# Reading an antibody interface on an Lrp family regulator

The surface in question is a helix, the loop that follows it and the start of a strand, a patch that mixes charged and nonpolar side chains. It belongs to a DNA-binding Lrp family transcriptional regulator from Sulfitobacter, and the binder is an antibody Fv.

Target sequence: MSTCVFIQIRCRPGTTYSVAEAIALREIHSELYSTSGDFDLMMKVYIPTDADVGVYINDNLLDIDGIERSLTTMTFKVF

Starting design: VH: QVQLVQSGAEVKKPGASVKVSCKAFGYKYNRYNIHWVRQAPGQGLEWVGWISYDDGKTNYAQKFQGRVTMTRDTSISTAYMELSRLRSDDTAVYYCARAPPFNAVLHIWGQGTMVTVSS VL: DIQMTQSPSSVSASVGDRVTIACRASESLSYYLNWYQQRPGKAPQLLIYAASYLLSGVPSRFSGSGSGTDFTLTINSLQPEDFATYYCQQRKSPPLTFGGGTKLEIK

Folding the sequences together gives this model.
């Protein structure tokens, strides 16, 4: 069983593709997109139920060089 | 935890065909490419080609064009490489490897399938 | 096709040594070069991508450098488990091509 979250990632200028490559090699996302606006990447992640969401993101994502900040949106129900 | 498991060793005669399978386990992501790389005994690595798991598009090394066919069956998370008109210098370990669709970084590798071509 | 030349073809070294392996391309790759480790009887494993980025989980004693046509892989403080063959691979354009390999033997 897993929890679906959406994560928006803001990258330092010039690092978006290297961050996307690093994310792809972590193989944690179900979808990954480049986006316009205040964030550079949007990803969909299914997080295992035996993992703390904050710890999981910190351990699997936030040590990637180039990430300035992230915004996690929790989900509750699928319609 | 993503793992690629390949079909077992094959012994073939010259002129025959071989079809090697590569099944993905721990699968969380559909948009990736499967590359096939071979290694003759005691030799280096040689790229055969790739298939896009997402849409089935292929790209073959010119050396194998006309003899190799790569396919995939998304319902069972499996990619295939078929090599026809085998000859003795096709004897090699054949690896599948998974890469992101936007670059050829061969991240996750199968265990290899030995194909021996002898009379 | 882009030719990849690796040197040396083999090297003997002791645990704790620093080893450097060179890879040269027949044309500029920018940073589109990867390094792989292959232990005897095993599939290759990715160590370094984009010339210098260490894959998560790879020991920090491994490092890559270079751009354009000349690249190096360095192993600082060699460990027994580093006994393997190392390959560079260009990812600039198909057909993907590999260096001939460098076999690292522990004295």
């Amino acid at each position: 069983m897993s929890t679906c979250v959406f994560i928006q990632i803001r990258c330092r200028p010039g690092t978006t593709y290297s961050v996307a490559e690093a994310i792809a090699l972590r193989e944690i996302h179900s979808e990954l997109y480049s986006t316009s606006g205040d964030f550079d990447l949007m990803m969909k992640v299914y997080i295992p139920t035996d993992a703390d969401v904050g710890v999981y993101i910190n351990d699997n994502l936030l040590d990637i060089d180039g990430i300035e900040r992230s915004l996690t949106t929790m989900t509750f129900k699928v319609f | 935890q993503v793992q690629l498991v390949q079909s077992g060793a094959e012994v073939k005669k010259p002129g025959a065909s071989v079809k090697v399978s590569c099944k993905a386990f721990g699968y969380k992501y559909n948009r990736y490419n499967i590359h096939w790389v071979r290694q003759a005994p005691g030799q280096g690595l040689e790229w055969v080609g790739w298939i896009s798991y997402d849409d089935g598009k292929t790209n073959y090394a010119q050396k194998f064009q006309g003899r190799v066919t790569m396919t995939r069956d998304t319902s069972i998370s499996t990619a295939y490489m078929e090599l026809s008109r085998l000859r003795s210098d096709d004897t090699a370990v054949y690896y599948c490897a998974r890469a992101p669709p936007f670059n050829a970084v061969l991240h996750i590798w199968g265990q290899g399938t030995m194909v021996t071509v002898s009379s | 096709d882009i030719q990849m030349t690796q040197s040396p073809s083999s090297v003997s070294a002791s645990v704790g040594d620093r080893v450097t392996i060179a890879c040269r391309a027949s044309e500029s790759l920018s940073y589109y070069l990867n390094w792989y480790q292959q232990r005897p009887g095993k599939a290759p494993q990715l160590l370094i991508y984009a010339a210098s980025y260490l894959l998560s989980g790879v020991p920090s004693r491994f490092s890559g450098s270079g751009s354009g046509t000349d690249f190096t892989l360095t192993i600082n403080s060699l460990q027994p488990e580093d006994f393997a063959t190392y390959y560079c691979q260009q990812r600039k354009s198909p057909p993907l091509t590999f260096g001939g390999g460098t076999k690292l033997e522990i004295k």

Every structure and outcome here reflects a model's prediction, and none was measured in a lab. Binder residues are marked HC (heavy chain) or LC (light chain), unmarked residues are the target's, and numbering is sequential along each chain. Each round tests a substitution against the parent sequence, the best design so far, which is replaced only when a variant improves on it.

## Round 1: HC V105L

Q: The starting design has no reliable pose, so its contacts are unknown. What happens when HC V105 in CDR-H3 grows to leucine?

A: The variant is less likely to bind, by the model. It too lacks a reliable pose, so no contact explains why.

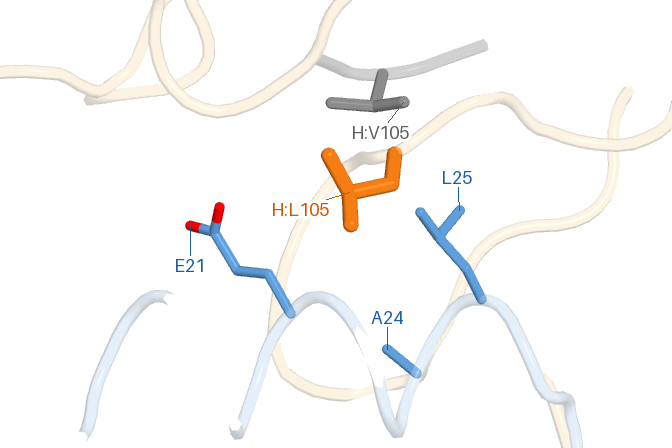
HC V105L with target E21, A24 and L25, showing the old side chain in gray, the new in orange and target residues in blue. Here and below, any dashes link polar atoms that lie close in one sampled model; the text counts only contacts that most of the models share.

## Round 2: LC Y49W

Q: What does a larger aromatic ring do in place of framework residue LC Y49?

A: Predicted binding is about the same, and the antibody's placement stays uncertain.

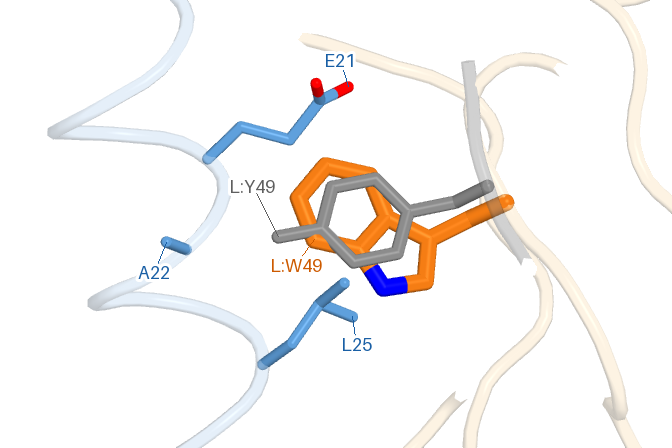
LC Y49W with target E21, A22 and L25.

## Round 3: HC P100N

Q: HC P100 restricts the backbone of CDR-H3. How does a more flexible, polar asparagine compare?

A: It is expected to reduce affinity. Proline may help shape the loop, though neither design has a pose firm enough to tell.

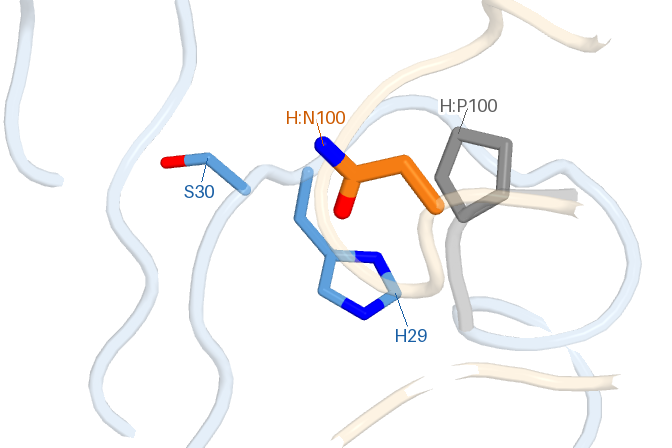
HC P100N with target H29 and S30, the old binder laid onto the new pose.

## Round 4: LC Y53D

Q: What if LC Y53 in CDR-L2 trades its ring for a short acidic side chain?

A: The model finds binding about as likely as before, and still settles on no pose.

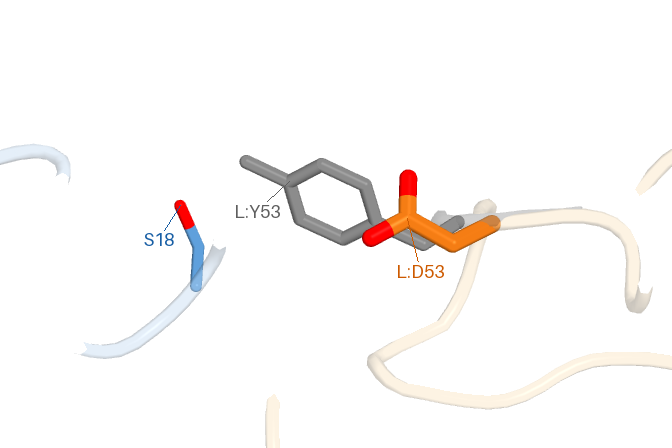
LC Y53D with target S18.

## Round 5: HC N103R

Q: HC N103 is a small polar residue in CDR-H3. How does a long, positive arginine fare there?

A: By the model, binding becomes less likely. With no dependable contacts, the cause stays open.

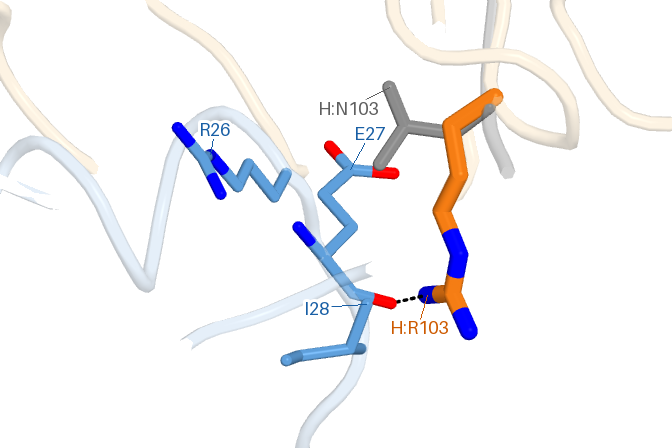
HC N103R with target R26, E27 and I28, the old binder laid onto the new pose.

## Round 6: HC N103T

Q: What if HC N103 instead becomes threonine, with its short, hydroxyl-bearing side chain?

A: This is expected to enhance affinity, and it enters the parent sequence. A confident pose emerges, in which HC T103 rests against E21 and hydrogen bonds to it. A hydroxyl close to the backbone probably suits this helix glutamate better than an amide or a long arginine.

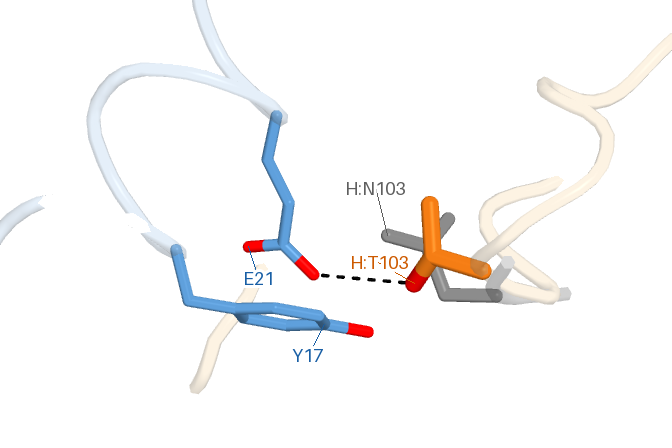
HC N103T with target Y17 and E21.

## Round 7: HC R98H

Q: HC R98 in CDR-H3 forms a salt bridge with E27 in the target's loop. What does histidine do here?

A: The design is less likely to bind, by the model, and its pose becomes uncertain. Histidine is shorter and mostly uncharged, so it probably cannot keep the bridge.

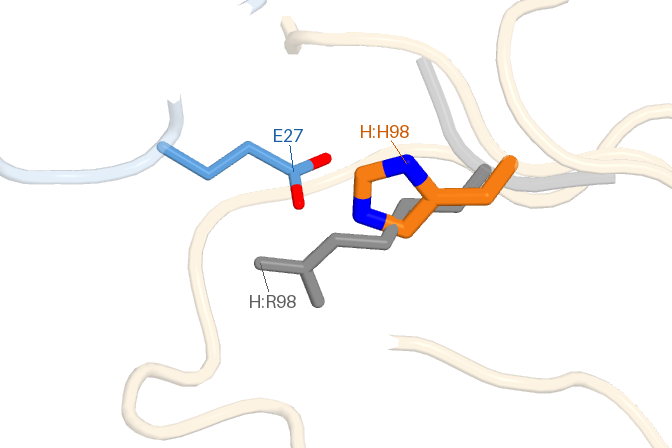
HC R98H with target E27.

## Round 8: HC F102M

Q: HC F102 in CDR-H3 lies against Y17, A20, E21 and A24, with a backbone hydrogen bond to Y17. How does methionine compare?

A: A large drop in affinity is expected, and no clear pose remains. The small alanines likely leave a flat patch on the helix that a rigid ring covers better than a flexible chain.

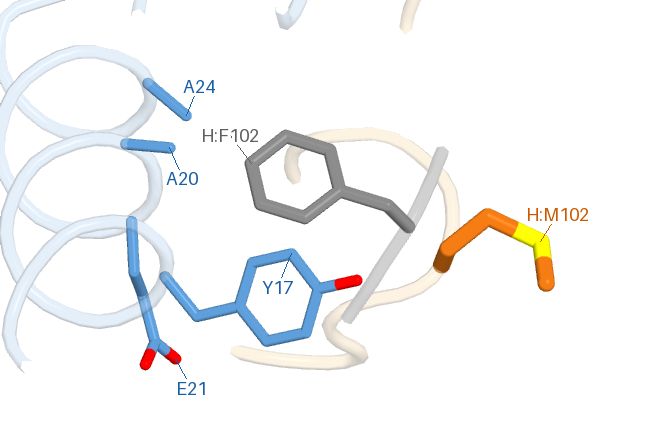
HC F102M with target Y17, A20, E21 and A24.

## Round 9: HC T103S

Q: HC T103 touches E21 and hydrogen bonds to it. What follows when serine removes its methyl group?

A: Expected affinity is essentially unchanged, so threonine stays. Serine keeps both contacts, suggesting that the hydroxyl matters more than the methyl.

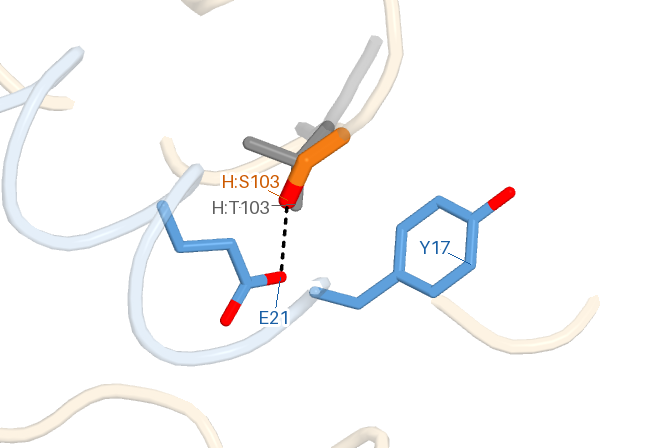
HC T103S with target Y17 and E21.

## Round 10: HC V105I

Q: In the parent sequence, HC V105 sits against L25. What does isoleucine's extra carbon do?

A: The variant is more likely to bind, by the model, and becomes the parent sequence. HC I105 reaches both E21 and L25, although HC F102 loses its Y17 contacts and HC T103 its hydrogen bond. Isoleucine may help by adding reach while keeping valine's branch near the backbone. Leucine lacks that branch, though it was tried in a different parent sequence.

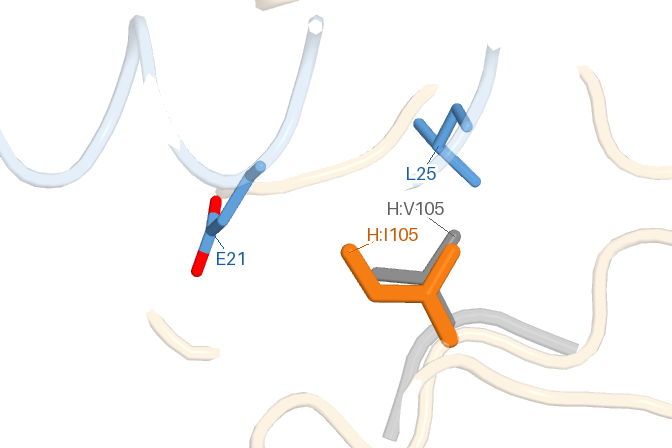
HC V105I with target E21 and L25.

## Round 11: HC N30A

Q: HC N30 in CDR-H1 has no consistent contact with the target. What if it shrinks to alanine?

A: Predicted binding holds level. Alanine grazes H29 and S30, and HC Y27 now touches I28 and hydrogen bonds to its backbone, while LC Y53 loses its bond to S18. These shifts may offset each other.

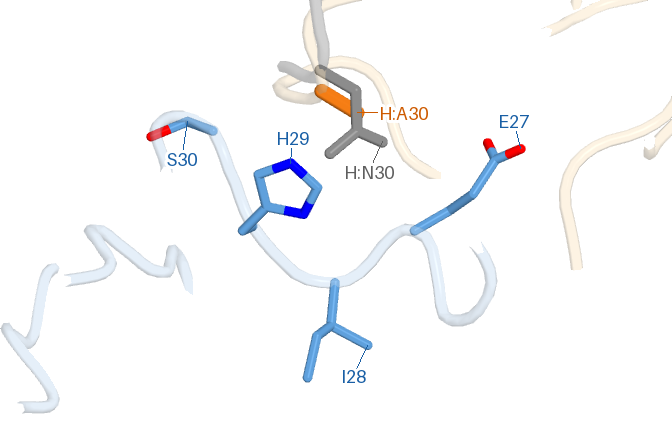
HC N30A with target E27, I28, H29 and S30.

## Round 12: LC Y49R

Q: LC Y49 rests on E21 and L25. How does arginine fare beside this acidic and nonpolar pair?

A: It is expected to reduce affinity sharply, and the model can no longer place the antibody with confidence. Since tryptophan made little difference in the starting design, an aromatic face may matter more here than a complementary charge.

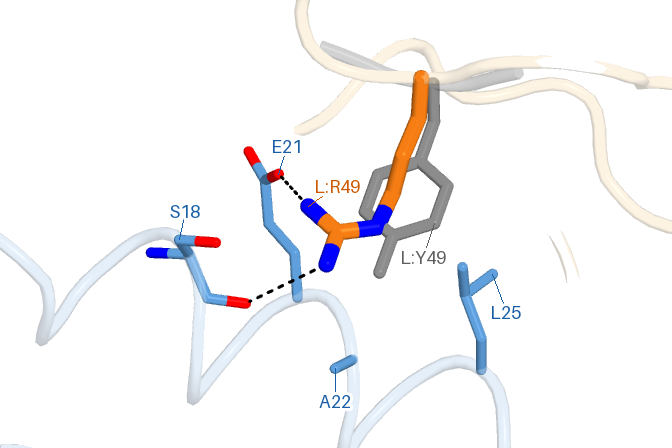
LC Y49R with target S18, E21, A22 and L25.

## Round 13: HC R31H

Q: HC R31 in CDR-H1 only brushes S30. What changes with histidine?

A: Modelled affinity stays about where it was. Histidine meets H29 and S30 and hydrogen bonds to the H29 backbone, and HC Y27 reaches E27. Why these added contacts bring no gain is unclear.

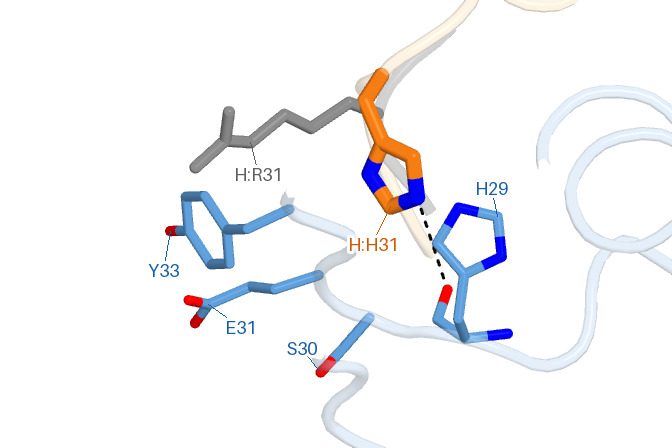
HC R31H with target H29, S30, E31 and Y33.

## Round 14: LC Y53F

Q: LC Y53 leans on S18 and hydrogen bonds to it. What happens without its hydroxyl?

A: Binding is about equally likely, by the model. Phenylalanine still touches S18, and LC Y49 picks up A22. The hydrogen bond appears dispensable, in keeping with the earlier indifference to aspartate.

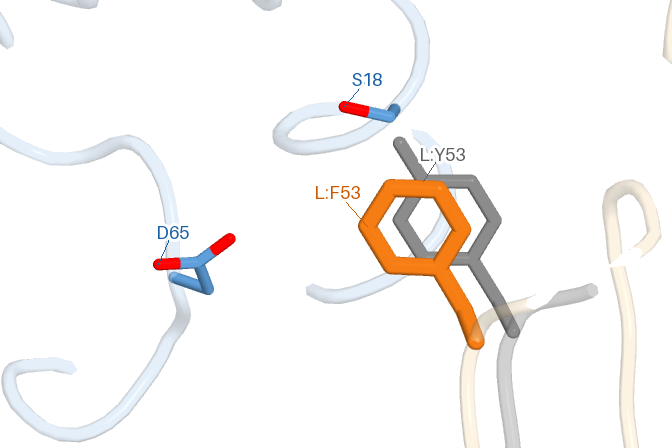
LC Y53F with target S18 and D65.

## Round 15: HC P100Y

Q: HC P100 nestles against A24 and L25. What does a tyrosine ring do there?

A: The model rates this variant far less likely to bind and finds no trustworthy pose. With asparagine also unfavorable, the site probably depends on proline's compact shape or its hold on the loop.

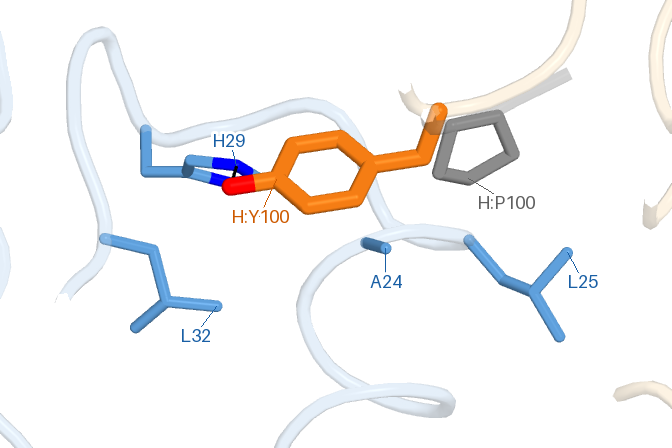
HC P100Y with target A24, L25, H29 and L32.

## Round 16: HC I108R

Q: HC I108 in CDR-H3 makes only glancing contact with E27. How does arginine compare?

A: No real change in affinity is expected. Arginine forms a salt bridge with E27, which HC H107 now touches too, but LC Y53 leaves S18. A second bridge may add little where HC R98 already supplies one.

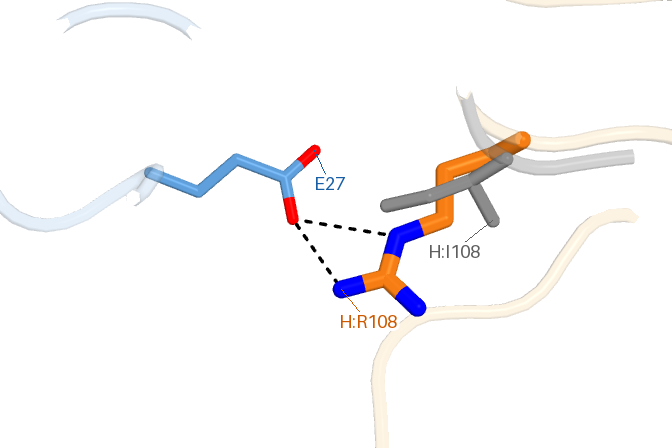
HC I108R with target E27.

## Round 17: HC N30Y

Q: HC N30 still has no lasting partner on the target. What if it grows to tyrosine?

A: Lower affinity is expected. Tyrosine finds no steady partner either, so contacts do not explain the result. As alanine was tolerated, bulk may disturb the loop.

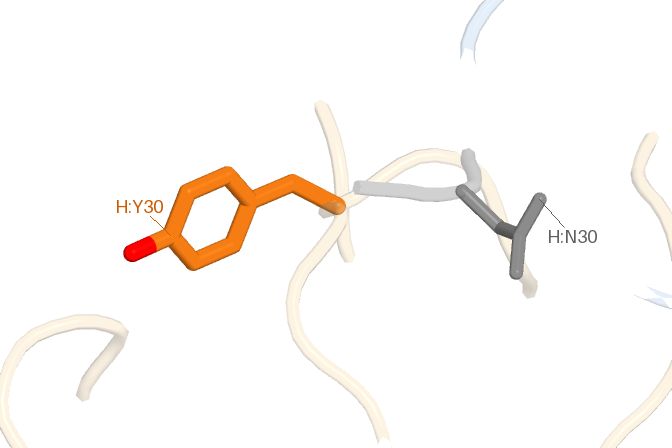
HC N30Y, the old binder laid onto the new pose, with no target residue close enough to draw.

## Round 18: HC Y29S

Q: HC Y29 in CDR-H1 lies against S30. What does a much smaller serine do?

A: It is expected to enhance affinity greatly, and it is carried forward. HC S29 touches H29 and S30 and hydrogen bonds to the S30 backbone. Elsewhere, HC V2 meets E27, HC K28 meets I28 and HC T103 regains its bond to E21, while LC Y53 loses its bond to S18. Removing the ring plausibly lets CDR-H1 settle closer to the target's loop.

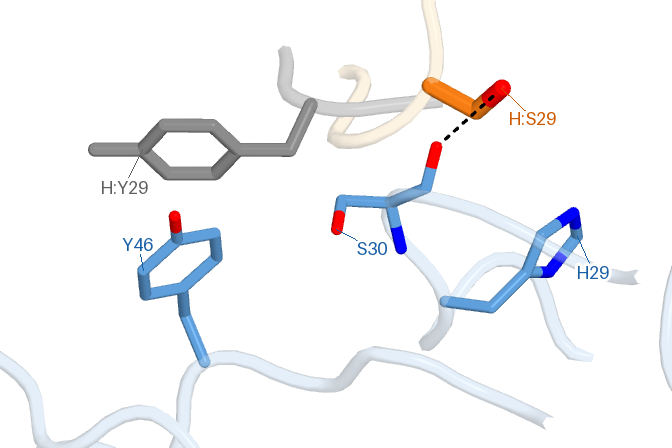
HC Y29S with target H29, S30 and Y46.

## What this target wants from a binder

The best design carries HC Y29S/N103T/V105I and is far more likely to bind than the start, by the model.

Final design: VH: QVQLVQSGAEVKKPGASVKVSCKAFGYKSNRYNIHWVRQAPGQGLEWVGWISYDDGKTNYAQKFQGRVTMTRDTSISTAYMELSRLRSDDTAVYYCARAPPFTAILHIWGQGTMVTVSS VL: DIQMTQSPSSVSASVGDRVTIACRASESLSYYLNWYQQRPGKAPQLLIYAASYLLSGVPSRFSGSGSGTDFTLTINSLQPEDFATYYCQQRKSPPLTFGGGTKLEIK

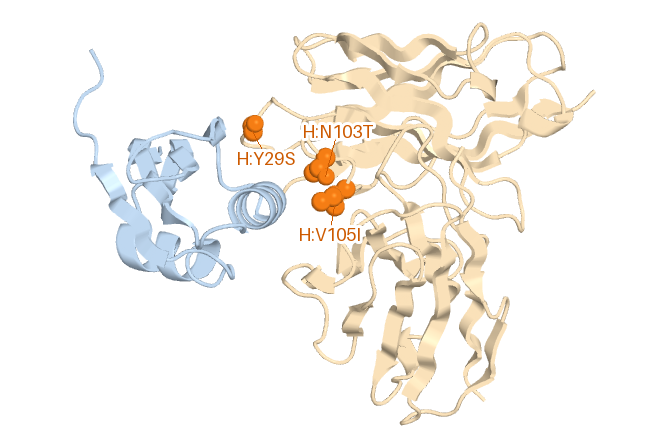
The whole final complex, with the target in pale blue, the binder in pale orange and the HC Y29S/N103T/V105I side chains as orange spheres.

Along the helix from A20 to L25, the predictions favor closely fitted nonpolar groups: proline at HC 100, phenylalanine at HC 102, isoleucine at HC 105 and an aromatic ring at LC 49. LC L55 and HC H107 also cover L25, the latter hydrogen bonding to its backbone.

Two target glutamates anchor the modelled polar contacts. E21 takes a small hydroxyl side chain at HC 103 and a salt bridge from LC R91, while E27 pairs with HC R98. Beside H29 and S30, the predictions prefer a small serine at HC 29, with neighboring HC K28 touching I28 and hydrogen bonding to target Y56.

The predictions disfavor replacing HC R98, HC P100 or HC F102, placing arginine at HC 103 or LC 49, and using leucine at HC 105 or tyrosine at HC 30. They are largely indifferent to the substitutions tried at LC 53, HC 31 and HC 108, where gaining or losing a polar contact leaves expected affinity about the same.